A surface that mixes oily, aromatic and charged side chains poses a chemical problem: a binder has to cover the nonpolar parts without stranding a charge away from water or a partner. Here that surface is a largely helical site on an Enterococcus protein with a MerR-type helix-turn-helix domain, and the binder is a nanobody. All structures and outcomes below are computed predictions, untested by experiment.

Target: MNISQVAENFDLTPATLRYYEKIGLIPDIQRKNGVRNYNAQDLDWIEFIKCMRSAGLSIESLIDYTRLYHEGPQTADERMKILIKERELLFERYQELKDTLERLDEKIDKYRRGEFSK

Starting nanobody: QVQLVESGGGLVQAGGSLRLSCAASGRIFRIDDMAWFRQAPGKEREFVAAVFYSGKTVYADSVKGRFTISRDNAKNTVFLQMNSLKPEDTAVYYCAALGYDPGRPSGSLFLYWGQGTQVTVSS

Predicted complex (target, then binder):
Amino acid sequence: MNISQVAENFDLTPATLRYYEKIGLIPDIQRKNGVRNYNAQDLDWIEFIKCMRSAGLSIESLIDYTRLYHEGPQTADERMKILIKERELLFERYQELKDTLERLDEKIDKYRRGEFSK
Amino acid sequence: QVQLVESGGGLVQAGGSLRLSCAASGRIFRIDDMAWFRQAPGKEREFVAAVFYSGKTVYADSVKGRFTISRDNAKNTVFLQMNSLKPEDTAVYYCAALGYDPGRPSGSLFLYWGQGTQVTVSS
């Protein structure tokens, strides 16, 4: 798959994909006849990065993870530590939202019971 | 919606300097990267420089030593100090930002773009 097709699939631009490669967010893409050729593993990686970004992982953490991943299996413990740290941060945000939702539910319940002055 | 507004472009003599700025506004919880790209007539948009939230920087080889990127995280503003300008630096310069919005996870991979500001370097 060429860069234009990949950009369309992910709703990105070719400039954005070249930028991701330059900063190390995605690995160097193989060339076929001088043109970037994205394989299935490359597309899976972009989807993984999209998923981790949605979970709130920082770009710098994902660059470190990408570098470590492509260094080989000996870095597995370091990669796991990155994911655990980011999971802890995500869990803290989840707890804050949960607490807010509980307070909102309590206020709604008061209205349902008619426990309001004005 | 995120809006990026560039300023500081203009006409300058070769060897001169310009300072570009770009402010991000709108609903966004975190801006991770801010960057500058440029596009000359008839050419593809090319990377110039990026700065991460931590202050770490990346430069295109063609601008290393001449351009300096920096950011003000409190104001979500990125700057590009361009020194020793050459006619080949003539282009529309675009501000870009990669942001995180938990209400819009699909946008977390997407670069937001400004409208661009013209830089013209005359010989």

Residues are numbered sequentially along each chain, without an antibody numbering scheme. Edits are always to the binder, whose three binding loops are CDR1, CDR2 and CDR3.

## Candidate 1

The edits are K56R in CDR2 and F110Y in CDR3. The starting design cannot be placed reliably on the target, so neither old residue has contacts to describe.

The candidate outperforms the start in silico, and both edits carry forward. R56 forms a salt bridge with target D64, while Y110 only grazes target Y20. The charge pair may help anchor CDR2, though the edits are not tested separately.

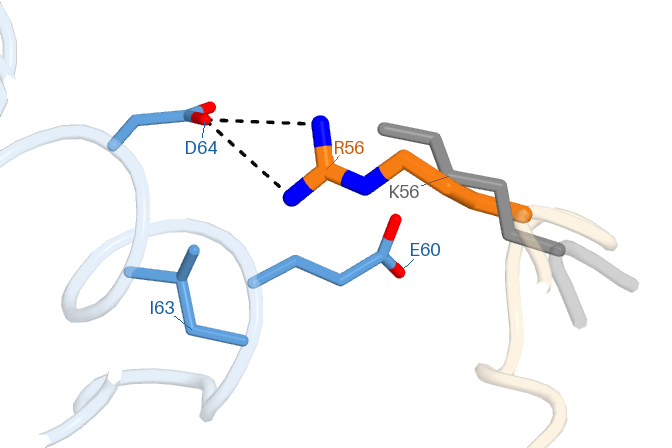
K56R near target E60, I63 and D64, with the old side chain gray, the new one orange and target residues blue. Each close-up shows one of several predicted models, with close polar atoms joined by dashes; the text follows the consensus of the predictions, so the two can differ.

## Candidate 2

F52L, L98V and L111D change three hydrophobic contacts. CDR2's F52 rests against target I23, I59, E60 and I63. In CDR3, L98 touches target I59, and L111 touches target T16 and Y19.

Predicted affinity falls sharply, and no reliable binding mode remains. Shrinking two side chains and charging a third probably leaves nonpolar surface poorly covered.

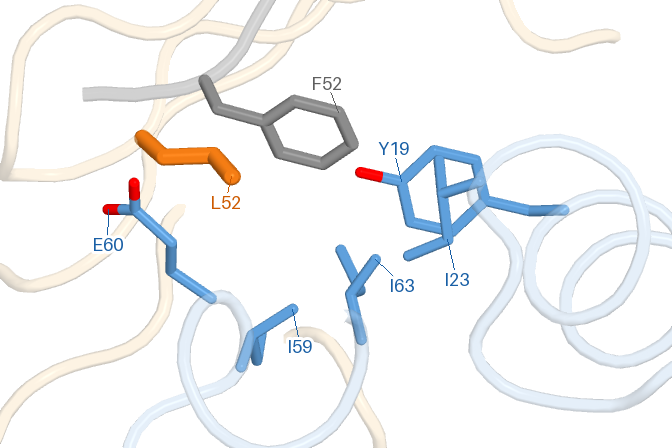
F52L with target Y19, I23, I59, E60 and I63.

## Candidate 3

P105V and S106T sit side by side in CDR3. P105 touches target D11, and its backbone hydrogen-bonds to target K50. S106 bonds to the backbone of target F10 and leans on L12.

This pair scores far below candidate 1, with its placement uncertain. Trading proline's ring and a small serine for two beta-branched residues may reshape the loop.

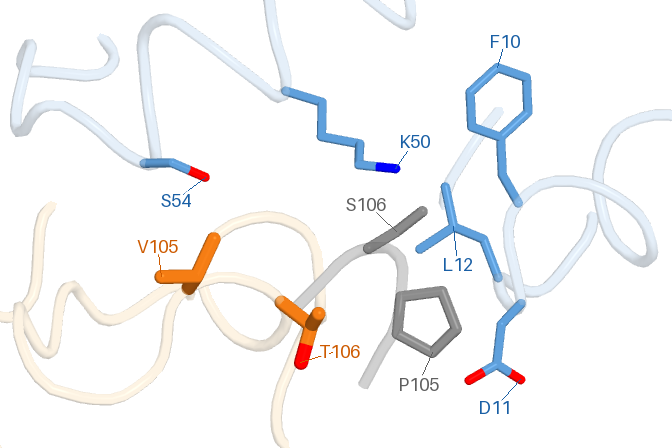
P105V and S106T overlaid on the earlier design's pose, with target F10, D11, L12, K50 and S54.

## Candidate 4

D33S changes a CDR1 residue that hydrogen-bonds to target Y19. G99I changes a CDR3 glycine with no consistent target contact.

Predicted affinity rises substantially, making this the best design so far. S33 keeps the bond, and I99 stays off the target. Binder L98 now meets target Y19, and the L111 backbone bonds to target T16. Serine may provide the bond without the cost of burying a charge, or isoleucine may stiffen CDR3.

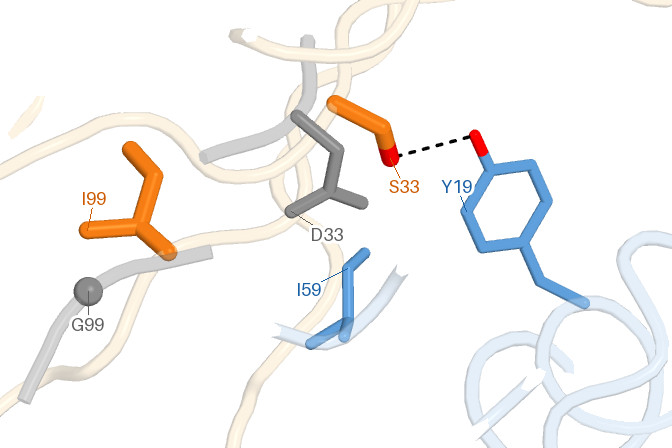
D33S and G99I with target Y19 and I59.

## Candidate 5

Next come F52N, S106R and L111R. F52 covers target I23, I59, E60 and I63, S106 now has no regular partner, and L111 lies against target T16 and Y19.

The candidate badly underperforms candidate 4 in silico and finds no dependable position. Polar or charged groups at 52 and 111 are probably poor substitutes for hydrophobic contact.

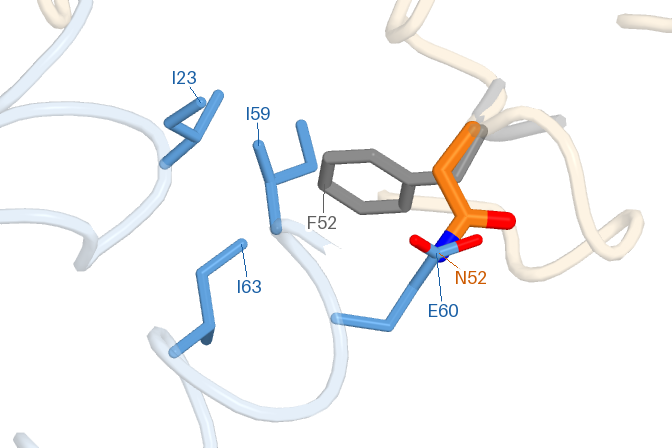
F52N overlaid on the earlier design's pose, with target I23, I59, E60 and I63.

## Candidate 6

R56K restores the original lysine where arginine pairs with target D64. L111Y puts a ring where leucine meets target T16 and Y19.

The result scores far below the best design so far. K56 merely brushes target E60. Y111 touches both of leucine's partners and hydrogen-bonds to Y19, but loses the backbone bond to T16. The binder's framework gains contacts with target A15 and R18, while its A35 and L98 leave Y19. The binder seems to shift, and the new contacts apparently fail to compensate.

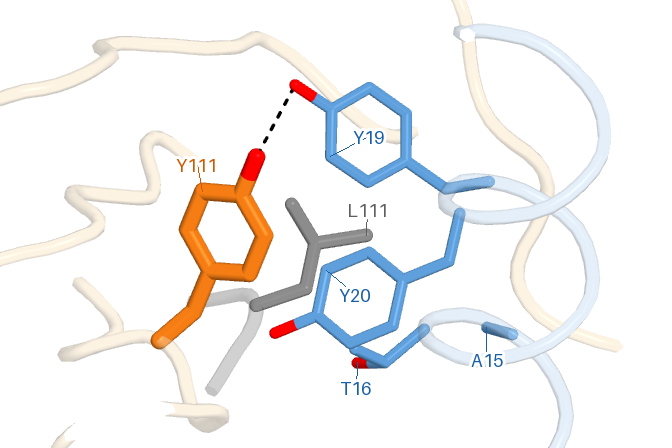
L111Y with target A15, T16, Y19 and Y20.

## Candidate 7

S33A and S106G each remove a hydroxyl. S33 hydrogen-bonds to target Y19, while S106 has no lasting contact.

Predicted affinity drops steeply, and the binding mode becomes uncertain. Alanine cannot make serine's bond, and glycine may loosen CDR3. Either could contribute.

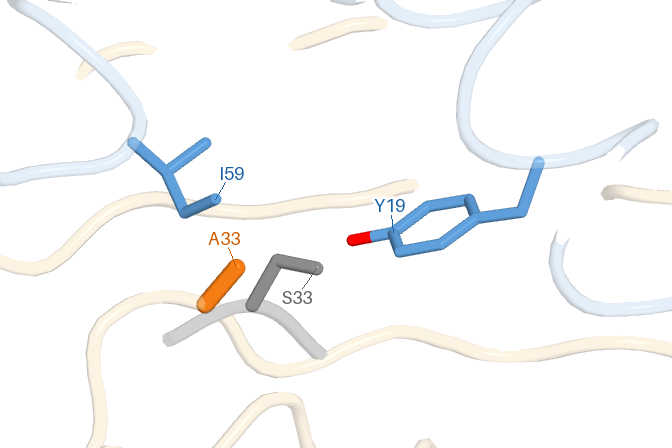
S33A with target Y19 and I59.

## Candidate 8

This candidate combines F52Y, S106G and L111R. F52 sits among the target's isoleucines, S106 is unengaged, and L111 contacts target T16 and Y19.

It scores far below candidate 4, with no trustworthy placement. Tyrosine's hydroxyl may suit the oily patch poorly, but the other two edits prevent a verdict on it.

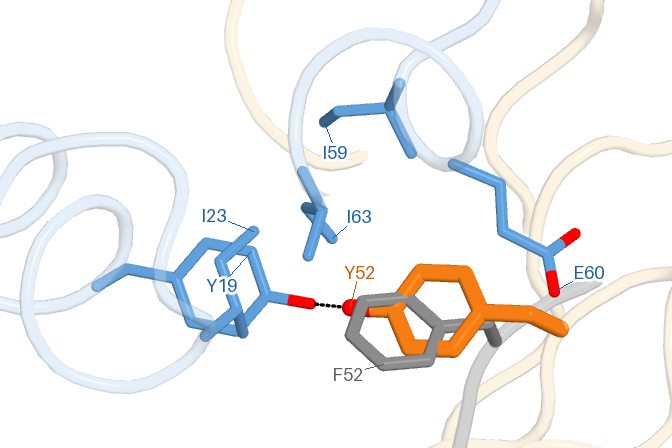
F52Y with target Y19, I23, I59, E60 and I63.

## Candidate 9

R104S and S106G change CDR3 residues that both lack a consistent target contact.

The candidate underperforms in silico. Neither new residue engages the target. Binder L98 and L109 gain contacts with target Y20 and L12 respectively, but L111 loses its backbone bond to target T16. A more flexible loop may be settling differently.

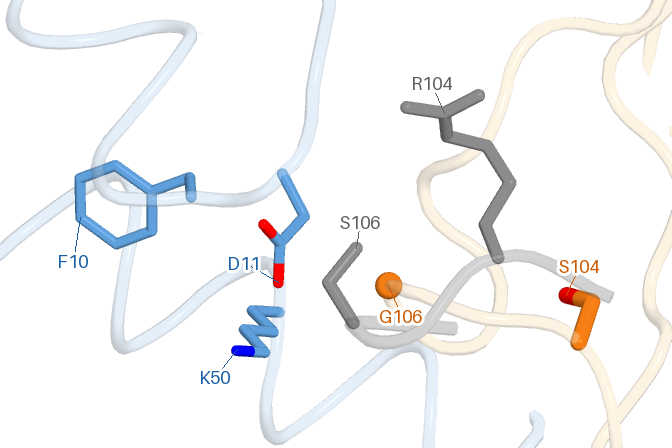
S106G and R104S with target F10, D11 and K50.

## Candidate 10

The edits are V58L in CDR2, with Y100E and S106A in CDR3. V58 and S106 have no regular target partners, and Y100 only skims target R53.

This combination scores above candidate 4 and becomes the best design so far. L58 reaches target I23, E100 forms a salt bridge with target R53, and A106 nestles against target S54, although binder F52 loses touch with target I59. Each new contact is chemically sensible, and any could explain the gain.

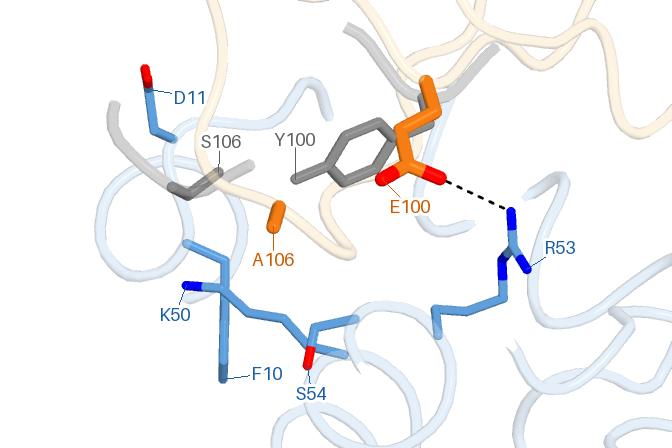
Y100E and S106A with target F10, D11, K50, R53 and S54.

## Candidate 11

Y53G removes a CDR2 ring that grazes target E60. Y110F removes the hydroxyl from a ring now resting on target L12 and T13.

Predicted affinity falls a long way. G53 makes no lasting contact, and F110 just brushes target T16. Binder S54 loses its backbone bond to target E60, and binder L109 trades packing against target Y20 for I59. The tyrosines may help position their loops.

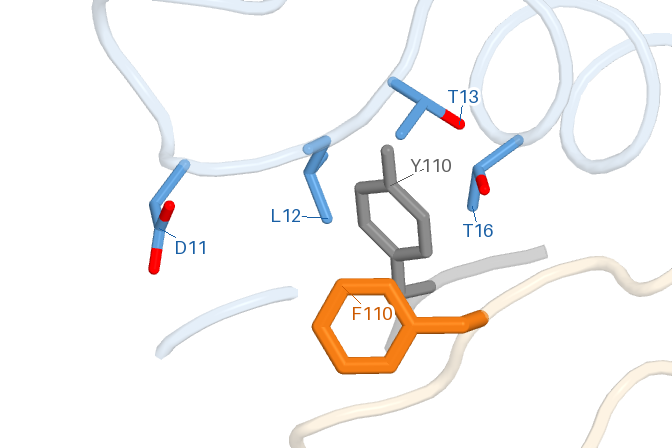
Y110F with target D11, L12, T13 and T16.

## Candidate 12

R30D reverses a CDR1 charge lying near the equally positive target R53. F52V shrinks the residue covering target I23, E60 and I63.

The pair scores far below candidate 10 and cannot be placed with confidence. Any electrostatic benefit may be outweighed by losing the ring, though R30 could have a role of its own.

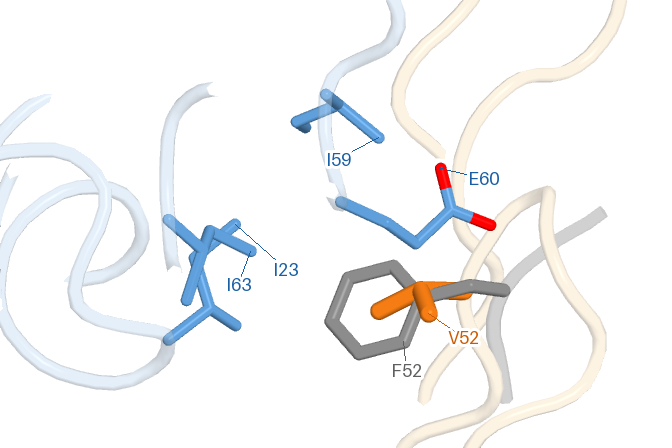
F52V overlaid on the earlier design's pose, with target I23, I59, E60 and I63.

## Candidate 13

A35D adds a charge where CDR1 touches target Y19. L58W enlarges the residue against target I23.

In silico, this underperforms by a wide margin. Both contacts persist, and D35 even hydrogen-bonds to Y19, so the contacts do not explain the loss. A buried charge or a crowded tryptophan is a possible cause.

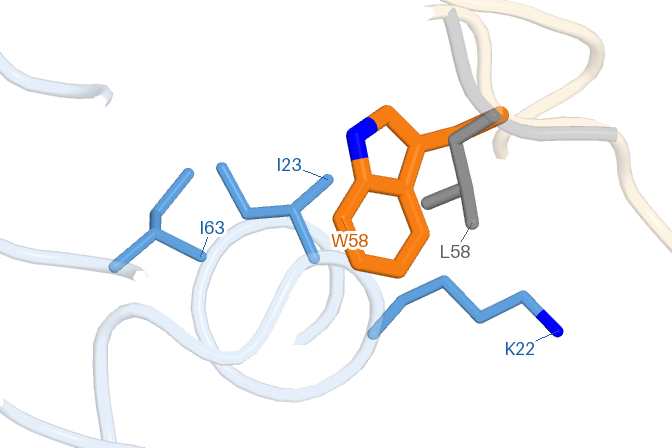
L58W with target K22, I23 and I63.

## Candidate 14

R30Q, S33K and S54T arrive together. Binder R30 is near target R53, S33 bonds to target Y19, and CDR2's S54 holds target E60 through backbone and side-chain hydrogen bonds.

Predicted affinity plunges, and the binder has no clear placement. A long, charged lysine or threonine's extra methyl may disrupt the bonds those serines make.

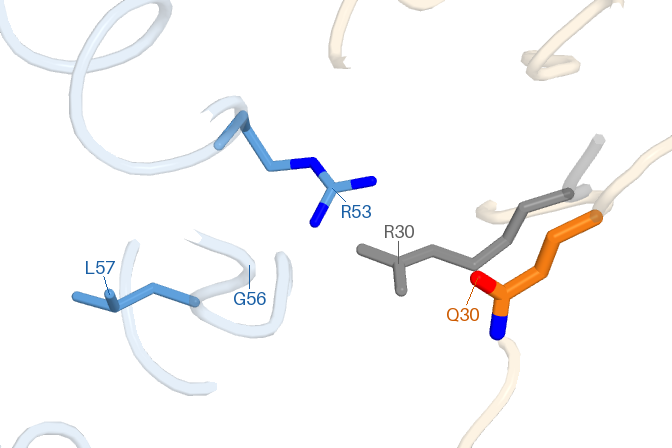
R30Q overlaid on the earlier design's pose, with target R53, G56 and L57.

## Candidate 15

S108Q and L109D both alter CDR3. S108 lightly contacts target F10 and K50. L109 lies against target Y20 and R53, with a backbone bond to Y20.

The candidate scores below the best design so far. Q108 touches target D11, and D109 hydrogen-bonds to target Y20 and pairs with R53. Binder S33, F52 and L98 gain contacts too. However, E100 loses its own bridge to R53, and Y110 and L111 stop packing against target L12 and T16 respectively. The new salt bridge seems simply to displace the old one.

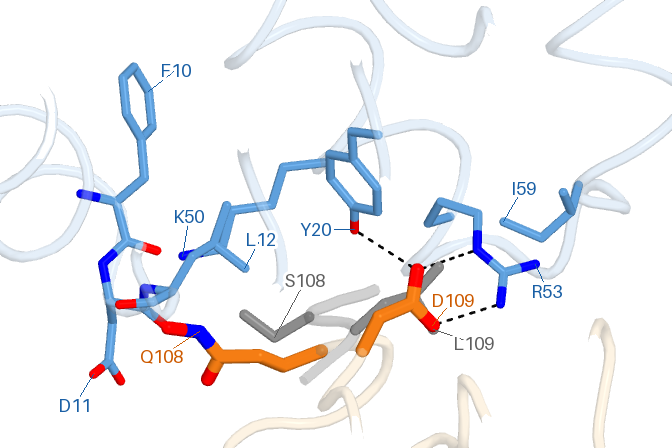
L109D and S108Q with target F10, D11, L12, Y20, K50, R53 and I59.

## The resulting design

Candidate 10 is the overall best, carrying D33S, K56R, V58L, G99I, Y100E, S106A and F110Y. It scores far above the start, with moderate confidence in its predicted interface.

Final nanobody: QVQLVESGGGLVQAGGSLRLSCAASGRIFRIDSMAWFRQAPGKEREFVAAVFYSGRTLYADSVKGRFTISRDNAKNTVFLQMNSLKPEDTAVYYCAALIEDPGRPAGSLYLYWGQGTQVTVSS

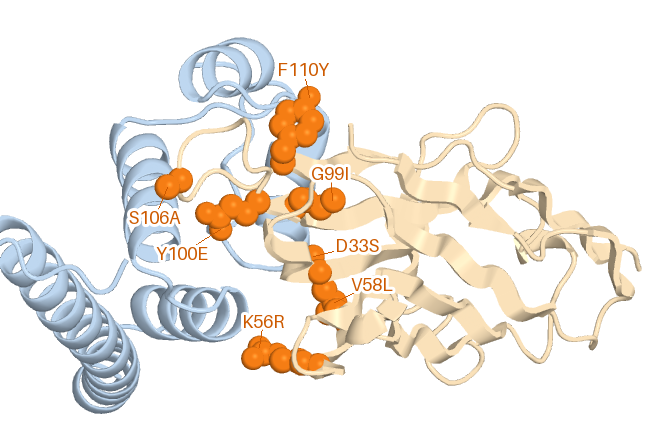
The whole final complex, with the target pale blue, the binder pale orange and side chains that differ from the start as orange spheres.

## What this target wants

The predictions favor hydrophobic cover for target Y19, supplied by binder A35, L98, L111 and framework F37 and F47, with a small hydrogen-bonding serine at 33. Around target I23 and I63, they favor phenylalanine at binder 52, joined on I23 by leucine at 58. In CDR3, L109 covers target Y20, Y110 covers target L12 and T13, and a compact alanine suits position 106.

The favored polar contacts pair binder R56 with target D64, binder S54 with target E60, binder D32 and E100 with target R53, and binder R104 with target D11.

The predictions disfavor designs that replace F52 or L111, put charges at hydrophobic contacts, add glycines to the loops, or bring in another acid to compete for target R53. Because every candidate combines edits, these preferences are inferences from patterns, with no single edit isolated.